Side-chain swaps in a minibinder against protein acetyllysine N-acetyltransferase

The target is protein acetyllysine N-acetyltransferase, or possibly one domain of it.

Target sequence: MENYEERLIAAKKAIENADSILIGAGAGLSAAAGLTYSGKRFTDNFSDFIEKYGIEDMYSSTFYPFQTQEELWAHWARHIDVNRYSQTATKLYMDLLRLVQKKEYFVITTNVESQFEKDGFPKDKIFEVQGNYAYLQCAKGCHNKLYYNEDLIKAMLAQTKDCKIPSYLV

Starting binder sequence: FRPYGWDRDPIVRVPQFRKGDVEFPLVIRKEVDADGRRFLRLTAYRVEGDRVEKLDEVDVPLPPPPFPFQ

Modelled complex:
């Protein structure tokens, strides 16, 4: 900790002097912004799945072996909504935008919840290396078309009963 | 259908950074090593007119996938 202030000053000077900035981001940035995968955020949003299946956090639950597609998509719809559609702007990401917005910059992120876009970063300056929850693709790779899924996800959420969606939505 | 993921956009060219008449493109490639670990290969170039010079290249390891069917 004794060199923390020196590193902060050096980082500030580097940013001020840069012609271009490349931002690399992952789960650590999201956690710092309050987008936790466990604790109160998890228990508040997944209580029915926790009671029925004993899932322990949002990350491990994506690997849970649900027995049917109706259960799997009920959980996935909840996960996508909590992290992509119901999650709003955060101060940390907006502060980061203010820090870089007057310079040439680009973002590489391993995160998949669109938080950079939600906090005002232009879409053409973001590379989401591992994907984006808002889009679906053909499971077999039949074509390159992507399908924006908000309406489908909301329909699944509205019709979830006992941690299952109706078969016609699968 | 499945979530959009790693298997898309294997090469991305960052919008060109410029200084005067010289451009500095960054090319990002998605790669997998022999052990199945994901990484990015970042290659920086200098472009002036018709001249293209490779400046540097780095490999950046990535965390495990965020969900199972990528």
């Amino acid at each position: 900790m004794e060199n923390y202030e020196e590193r902060l000053i050096a980082a500030k000077k580097a940013i001020e002097n840069a012609d271009s900035i490349l931002i690399g981001a992952g789960a650590g940035l999201s956690a710092a912004a309050g987008l936790t995968y466990s604790g109160k955020r998890f228990t508040d949003n997944f209580s029915d799945f926790i009671e029925k299946y004993g899932i322990e956090d949002m990350y491990s639950s994506t690997f849970y072996p649900f027995q049917t597609q109706e259960e799997l998509w009920a959980h996935w719809a909840r996960h996508i909504d909590v992290n992509r559609y119901s999650q709003t702007a955060t101060k940390l990401y907006m502060d980061l935008l203010r820090l870089v917005q007057k310079k040439e910059y680009f973002v590489i992120t391993t995160n998949v919840e669109s938080q950079f876009e939600k906090d005002g970063f232009p879409k053409d300056k973001i590379f989401e290396v591992q994907g984006n929850y808002a889009y679906l693709q053909c499971a077999k790779g039949c074509h390159n078309k992507l399908y924006y899924n908000e309406d489908l996800i909301k329909a699944m959420l509205a019709q979830t009963k006992d941690c299952k969606i109706p078969s016609y939505l699968v | 259908f499945r979530p959009y993921g790693w298997d898309r956009d294997p090469i991305v060219r960052v919008p060109q950074f410029r200084k005067g008449d010289v451009e500095f493109p960054l090319v990002i490639r998605k790669e997998v090593d022999a052990d199945g670990r994901r990484f990015l290969r970042l290659t920086a170039y200098r472009v002036e007119g018709d001249r293209v010079e490779k400046l540097d290249e780095v490999d950046v390891p990535l965390p495990p996938p965020p969900f199972p069917f990528q």

All structures here are computer models of the binder with its target, and all outcomes are predictions drawn from them, not measurements.

Trial 1 is K19S, at a binder strand position where lysine forms a salt bridge with target D19. The swap is predicted to be harmless, ranking about level with the starting design. Serine is short and uncharged, and only grazes D19, so the salt bridge seems to be worth little. The starting design stays in place.

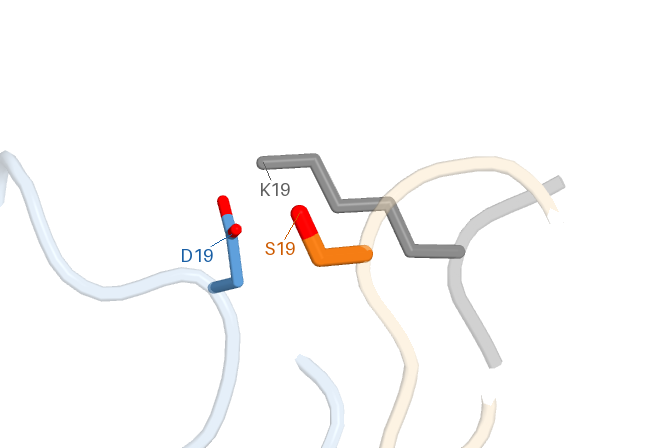
K19S beside target D19, with the old side chain in gray, the new one in orange and the target in blue. The close-ups each come from a single predicted structure, whose polar contacts are dashed; some don't hold up in repeat predictions, and the text doesn't count them.

Trial 2, D9S, replaces a loop aspartate that just brushes target F127. It scores above the start and becomes the best design so far. Serine makes no lasting contact here, but the surrounding loop shifts. Binder P3 now lies against target W73 and W76, and binder G5 forms a backbone hydrogen bond with target G131, while binder P3, D7 and R8 lose hydrogen bonds to target Q137. Removing the charge may let this loop settle more comfortably.

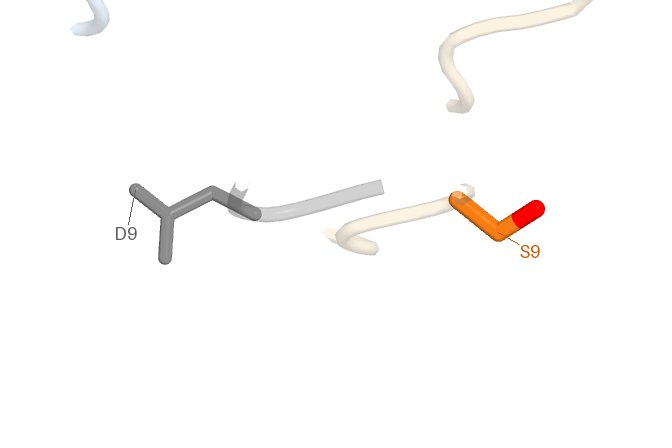
D9S, with the old binder laid onto the new pose and no target residue near enough to draw.

In trial 3, D59L changes a strand residue that has no regular contact with the target. The design ranks lower and is dropped. Leucine makes no contact either, yet binder F67 loses target T62 and binder F69 loses target Q130. The effect is presumably indirect, perhaps passed along the chain to the binder's C-terminal tail.

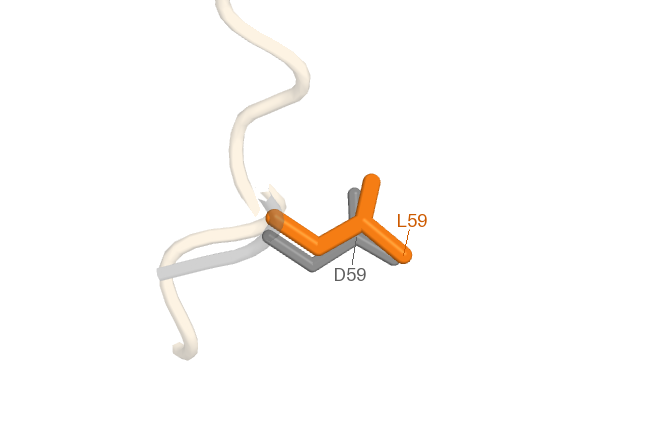
D59L, with no target residue close enough to show.

Trial 4 combines L40Y+P68A. The strand leucine rests against target V129, and the tail proline against target T62 and F63. Predicted affinity falls steeply, and the pair is discarded. The modeled complex is too uncertain to read new contacts from. Tyrosine could crowd the leucine's site, or alanine could lose the shape that proline gives the tail, but the two effects can't be separated.

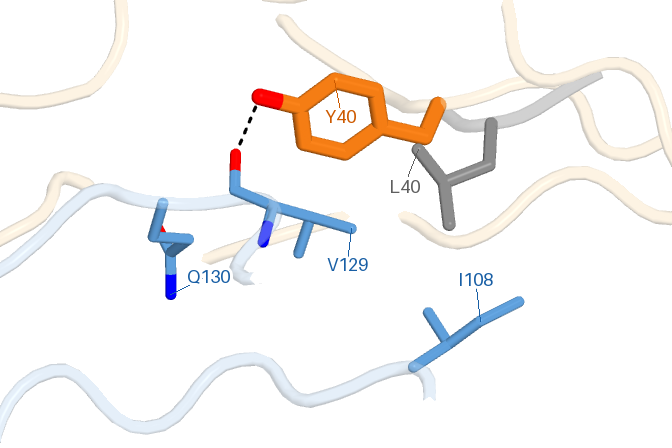
L40Y with target I108, V129 and Q130.

Trial 5 is K30R+P65N. The strand lysine lies along target F127 and hydrogen bonds to the backbone of V129, while the tail proline's backbone hydrogen bonds to target Y59. The result is far inferior by the score and is not kept. Arginine still reaches F127, but both hydrogen bonds are gone and asparagine only skims target Q130. Binder P66 also moves from target V112 and Q130 to F63. The broader arginine tip, a looser tail, or both may be responsible.

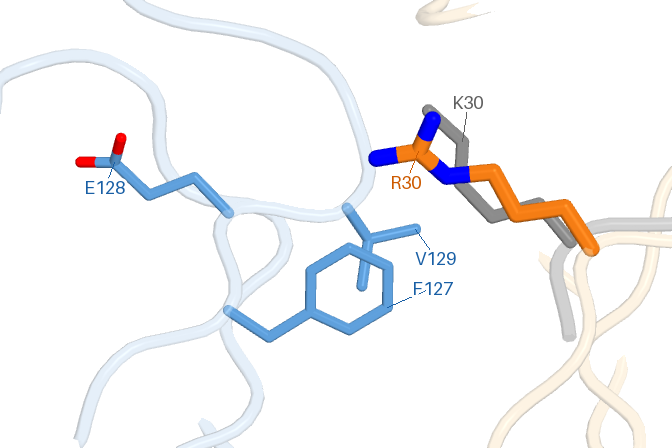
K30R with target F127, E128 and V129.

Trial 6, L40F+F67M, changes the leucine that meets target V129 and a tail phenylalanine nestled among target T62, W76 and Y133. It scores far below the best design so far, which stands. Binder F40 touches target I108 as well as V129, but M67 retains only W76, and the binder's N-terminal loop loses hydrogen bonds to target A139 and G131. Methionine may be a poor substitute for a flat ring among aromatic neighbors, though extra bulk at position 40 is just as much a suspect.

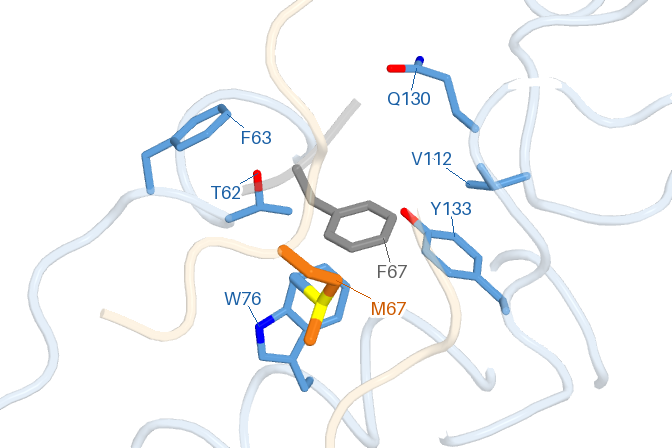
F67M with target T62, F63, W76, V112, Q130 and Y133.

Trial 7 makes the single swap P68F, at the proline lying against target T62 and F63. It is predicted to be harmful, so proline stays. Phenylalanine keeps both partners and adds target W76, while its binder neighbor F69 loses target Q130. Proline's restraint on the backbone probably matters more here than added hydrophobic surface.

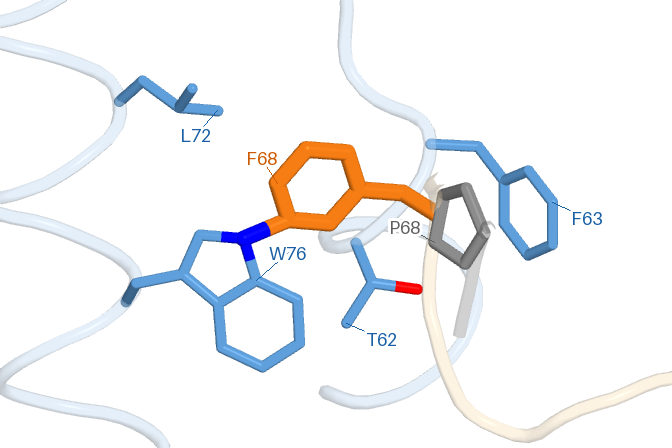
P68F with target T62, F63, L72 and W76.

Trial 8 pairs L62W+F69M. The loop leucine is in light contact with target T110, V129 and Q130, and the phenylalanine leans on Q130. The design ranks much lower and is set aside. No reliable binding arrangement emerges, so the new contacts are unknown. Tryptophan may be too large for the leucine's space, but the lost ring at position 69 could also contribute.

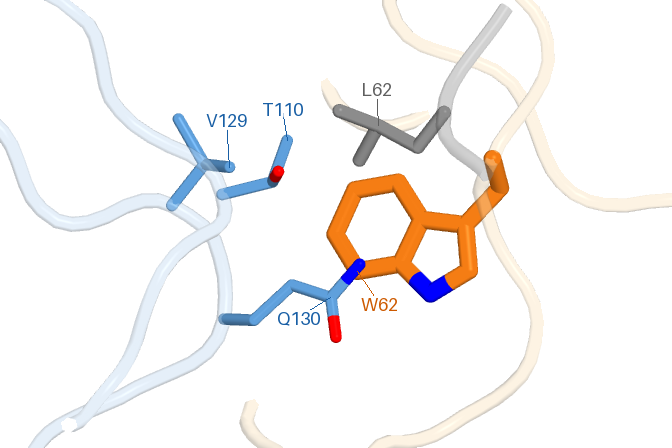
L62W with target T110, V129 and Q130.

Trial 9 is F17M, at a strand phenylalanine that only grazes target S20 in the current model. Predicted affinity falls, and the swap is left behind. Methionine actually sits more firmly against S20, so the contacts don't explain the loss.

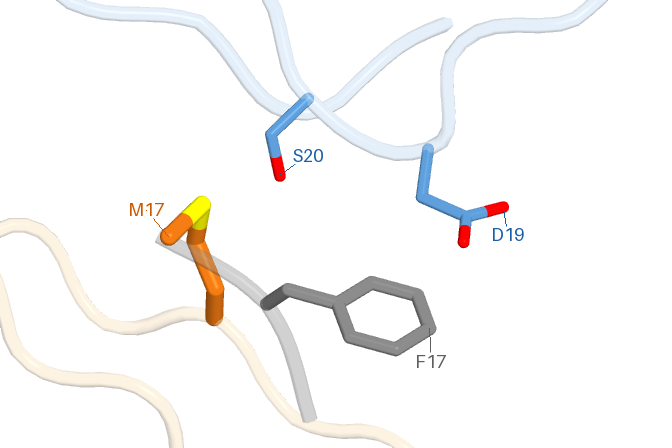
F17M with target D19 and S20.

Trial 10, L62Q, changes only the leucine at the edge of target T110, V129 and Q130. This design scores far below the best design so far and is rejected. Again the model can't place the binder with confidence. Since polar glutamine is enough to do this, and the design with tryptophan also fared badly, the position probably needs a medium-sized hydrophobic side chain, perhaps to anchor the start of the tail.

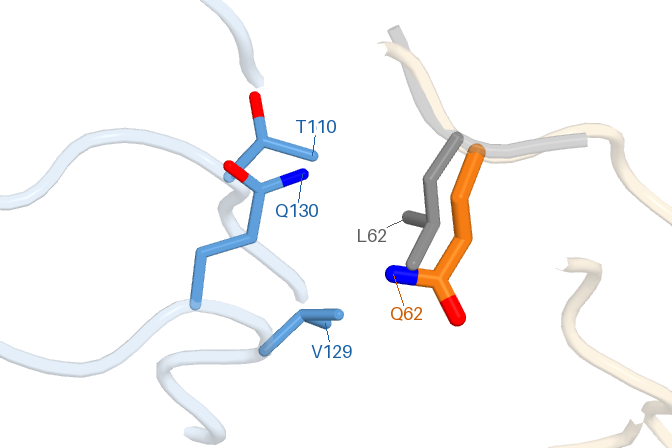
L62Q with target T110, V129 and Q130.

Trial 11 is Q16R+P66L. The strand glutamine lightly touches target E104, and the tail proline sits against target V112 and Q130. The pair is superior by the score, and both swaps are carried forward. Arginine still only brushes E104, while leucine takes up a new partner, target Y59. In the N-terminal loop, binder D7 and R8 regain target Q137 and R8 hydrogen bonds to the backbone of target G141, although the bonds to target A139 and G131 go. A positive charge near glutamate and a leucine against an aromatic ring are both plausible gains, and neither is tested alone.

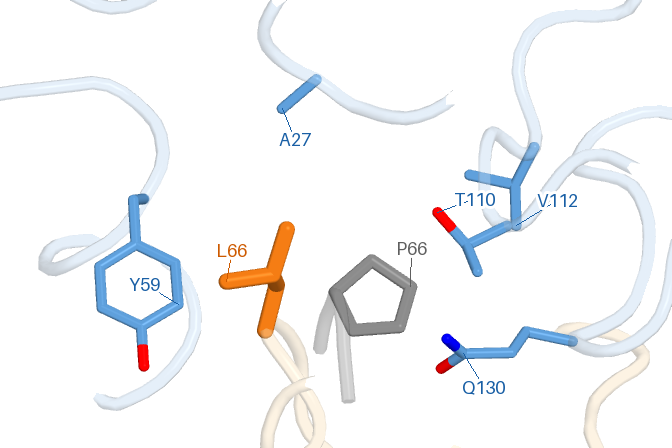
P66L with target A27, Y59, T110, V112 and Q130.

Trial 12 brings together F1H+V12L+K30M. The N-terminal phenylalanine contacts target L136, Q137 and Y147, the loop valine skims target F127, and the lysine lies along that same ring. The combination is predicted to be very harmful and is dropped. Histidine loses Q137, leucine finds no partner, and methionine shifts to target V129. Binder Y4 also loses its packing and backbone hydrogen bond with target N132. A weaker grip by the N-terminus is one possible cause, but no single swap can be blamed.

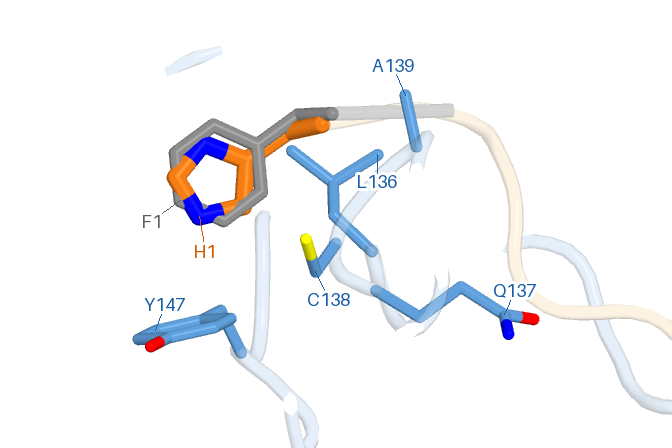
F1H with target L136, Q137, C138, A139 and Y147.

In trial 13, W6Y+R38Q, the loop tryptophan starts in slight contact with target V129, Q130 and G131, and the strand arginine with Q130. The design is inferior by the score, so both original residues stay. Tyrosine has no lasting contact, and glutamine remains at the fringe of Q130. Binder D7 and R8 lose hydrogen bonds to target Q137, G141 and N144, which may outweigh new ones from binder K30 and P63 to target V129 and Q130.

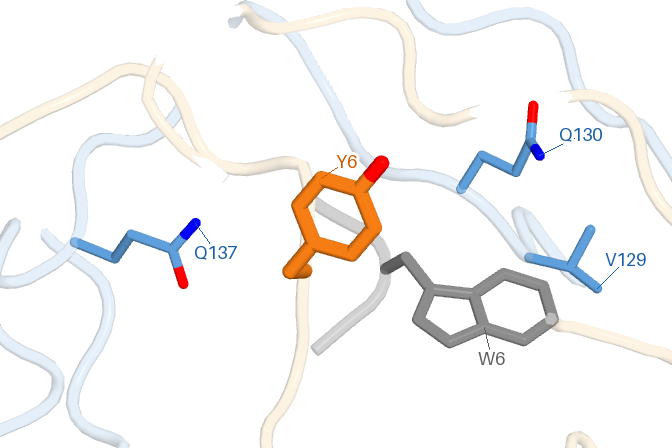
W6Y with target V129, Q130 and Q137.

Trial 14 is V22A, in a binder strand, at a residue with no persistent target contact. Predicted affinity is essentially unchanged, and the best design so far keeps its valine. Alanine doesn't engage the target either, which probably explains why trimming this side chain matters so little.

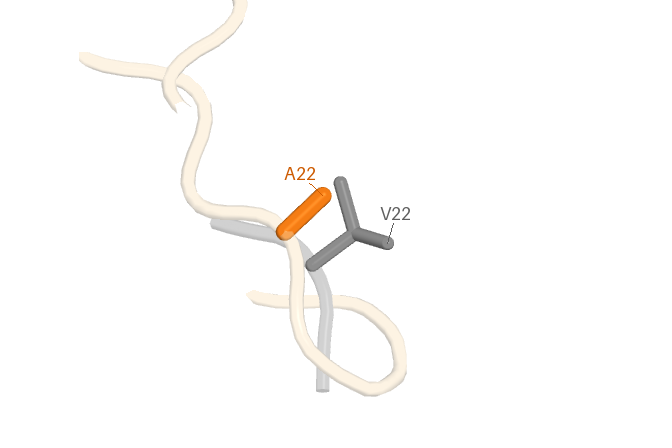
V22A, with no target residue within drawing distance.

Trial 15 changes adjacent strand residues with F17Y+R18H. The phenylalanine now lies across target S20, E104, Y105 and F106, and the arginine forms a salt bridge with E104. The design ranks far lower and is not carried on. Tyrosine leaves that patch for target D19, and histidine makes no regular contact. The added hydroxyl may displace the ring, and a mostly neutral histidine would be a weak partner for glutamate. Either could loosen this edge of the interface.

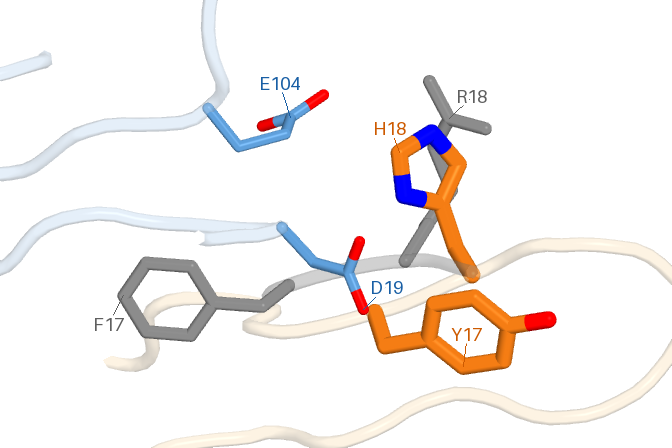
F17Y+R18H with target D19 and E104, the old binder laid onto the new pose.

Trial 16 is P10Y+L42V. The loop proline rests on target F127, and the strand leucine just reaches target L22 and I108. Predicted affinity falls sharply, and neither swap is kept. Both new side chains are out of steady contact with the target. Binder I11 takes over F127, while binder R8 comes away from target Q137 and G141. The loop may rearrange without its proline, and valine may be too short to reach the hydrophobic surface.

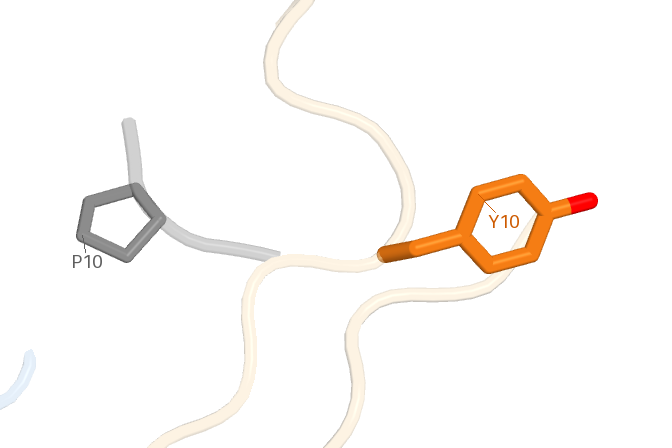
P10Y, with the old binder laid onto the new pose and no target residue near enough to show.

Trial 17, P68N, returns to the tail proline, which by now touches target T62, F63 and W76. It scores below the best design so far and is discarded. Asparagine holds on to F63 alone. A polar amide is probably a poor match for this aromatic patch, and as with phenylalanine and alanine, the rigid proline ring is lost.

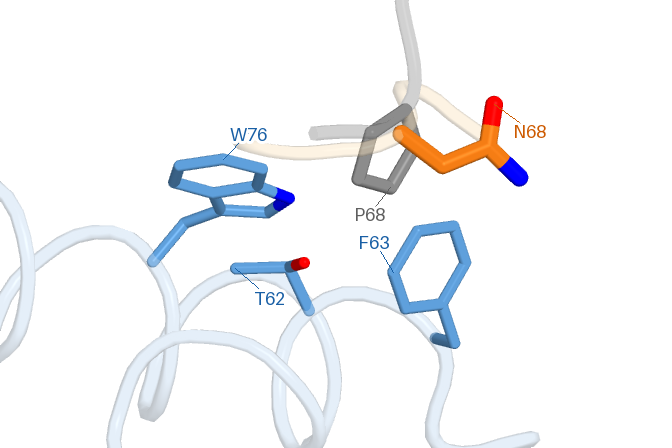
P68N with target T62, F63 and W76.

Trial 18 is Y4L+S9L+I11K, all in the N-terminal loop. The tyrosine contacts target G131, N132, Y135 and L146, with backbone hydrogen bonds to N132 and Y135. The serine hydrogen bonds to the backbone of target V129, and the isoleucine has no regular partner. The design ranks higher, and all three swaps are kept. Binder L4 preserves the backbone bonds and all the packing except G131, L9 spreads over target V129, Q130 and G131, and K11 grazes target F127. Binder W6 also gains a backbone hydrogen bond with Q130. The new leucine surface at position 9 may seat the loop better, though the credit can't be divided.

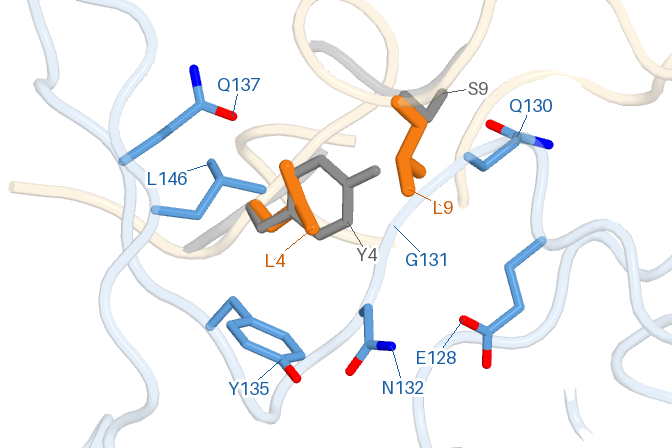
Y4L+S9L with target E128, Q130, G131, N132, Y135, Q137 and L146.

That last design is the best overall. It differs from the start by Y4L+D9L+I11K+Q16R+P66L, scores far above it, and has a confidently predicted interface.

Final binder sequence: FRPLGWDRLPKVRVPRFRKGDVEFPLVIRKEVDADGRRFLRLTAYRVEGDRVEKLDEVDVPLPPPLFPFQ

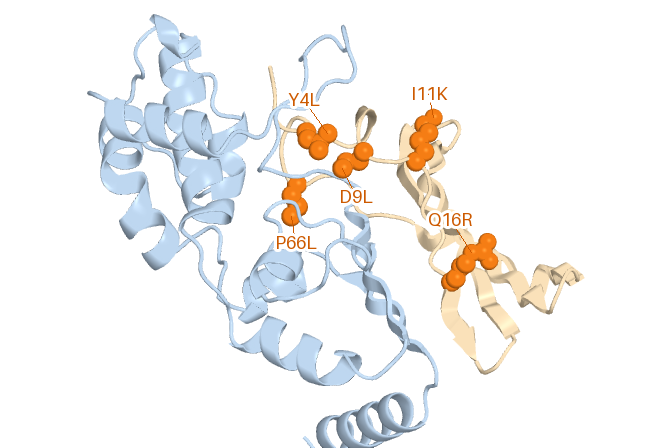
The whole final complex, with the target in pale blue, the binder in pale orange and the side chains that differ from the start as orange spheres.

For this target, the predictions favor a binder that holds on with its N-terminal loop, its strands and its tail. In the loop, they favor a hydrophobic ring at position 1 against target L136 and Y147, and backbone hydrogen bonds from positions 2, 4 and 6 to target Q137, N132, Y135 and Q130. Leucine serves at position 4, and binder D7 and R8 supply polar contacts around target Q137. Position 9 does better uncharged than as aspartate, with leucine covering target V129 to G131 in the best design.

On the strands, the favored arrangement has phenylalanine at 17 over target S20 and E104 to F106, with arginines at 16 and 18 near E104. Binder L26, I28 and L40 meet the hydrophobic surface of target L22, F106, I108 and F127, and binder K30 reaches the backbone of target V129. Binder positions 19 and 22 tolerate smaller side chains.

Toward the tail, the predictions favor leucine at 62, leucine at 66 against target Y59, and phenylalanine at 67 followed by proline at 68 on the largely aromatic patch of target Y59, T62, F63 and W76. The swaps to avoid on direct evidence are D59L, L62Q, F17M, P68F and P68N. Aromatics at 40 and replacements for binder K30 also look risky, though they appear only in combinations. Extra contact alone is a poor guide, since P68F and F17M each touch the target more and still rank lower.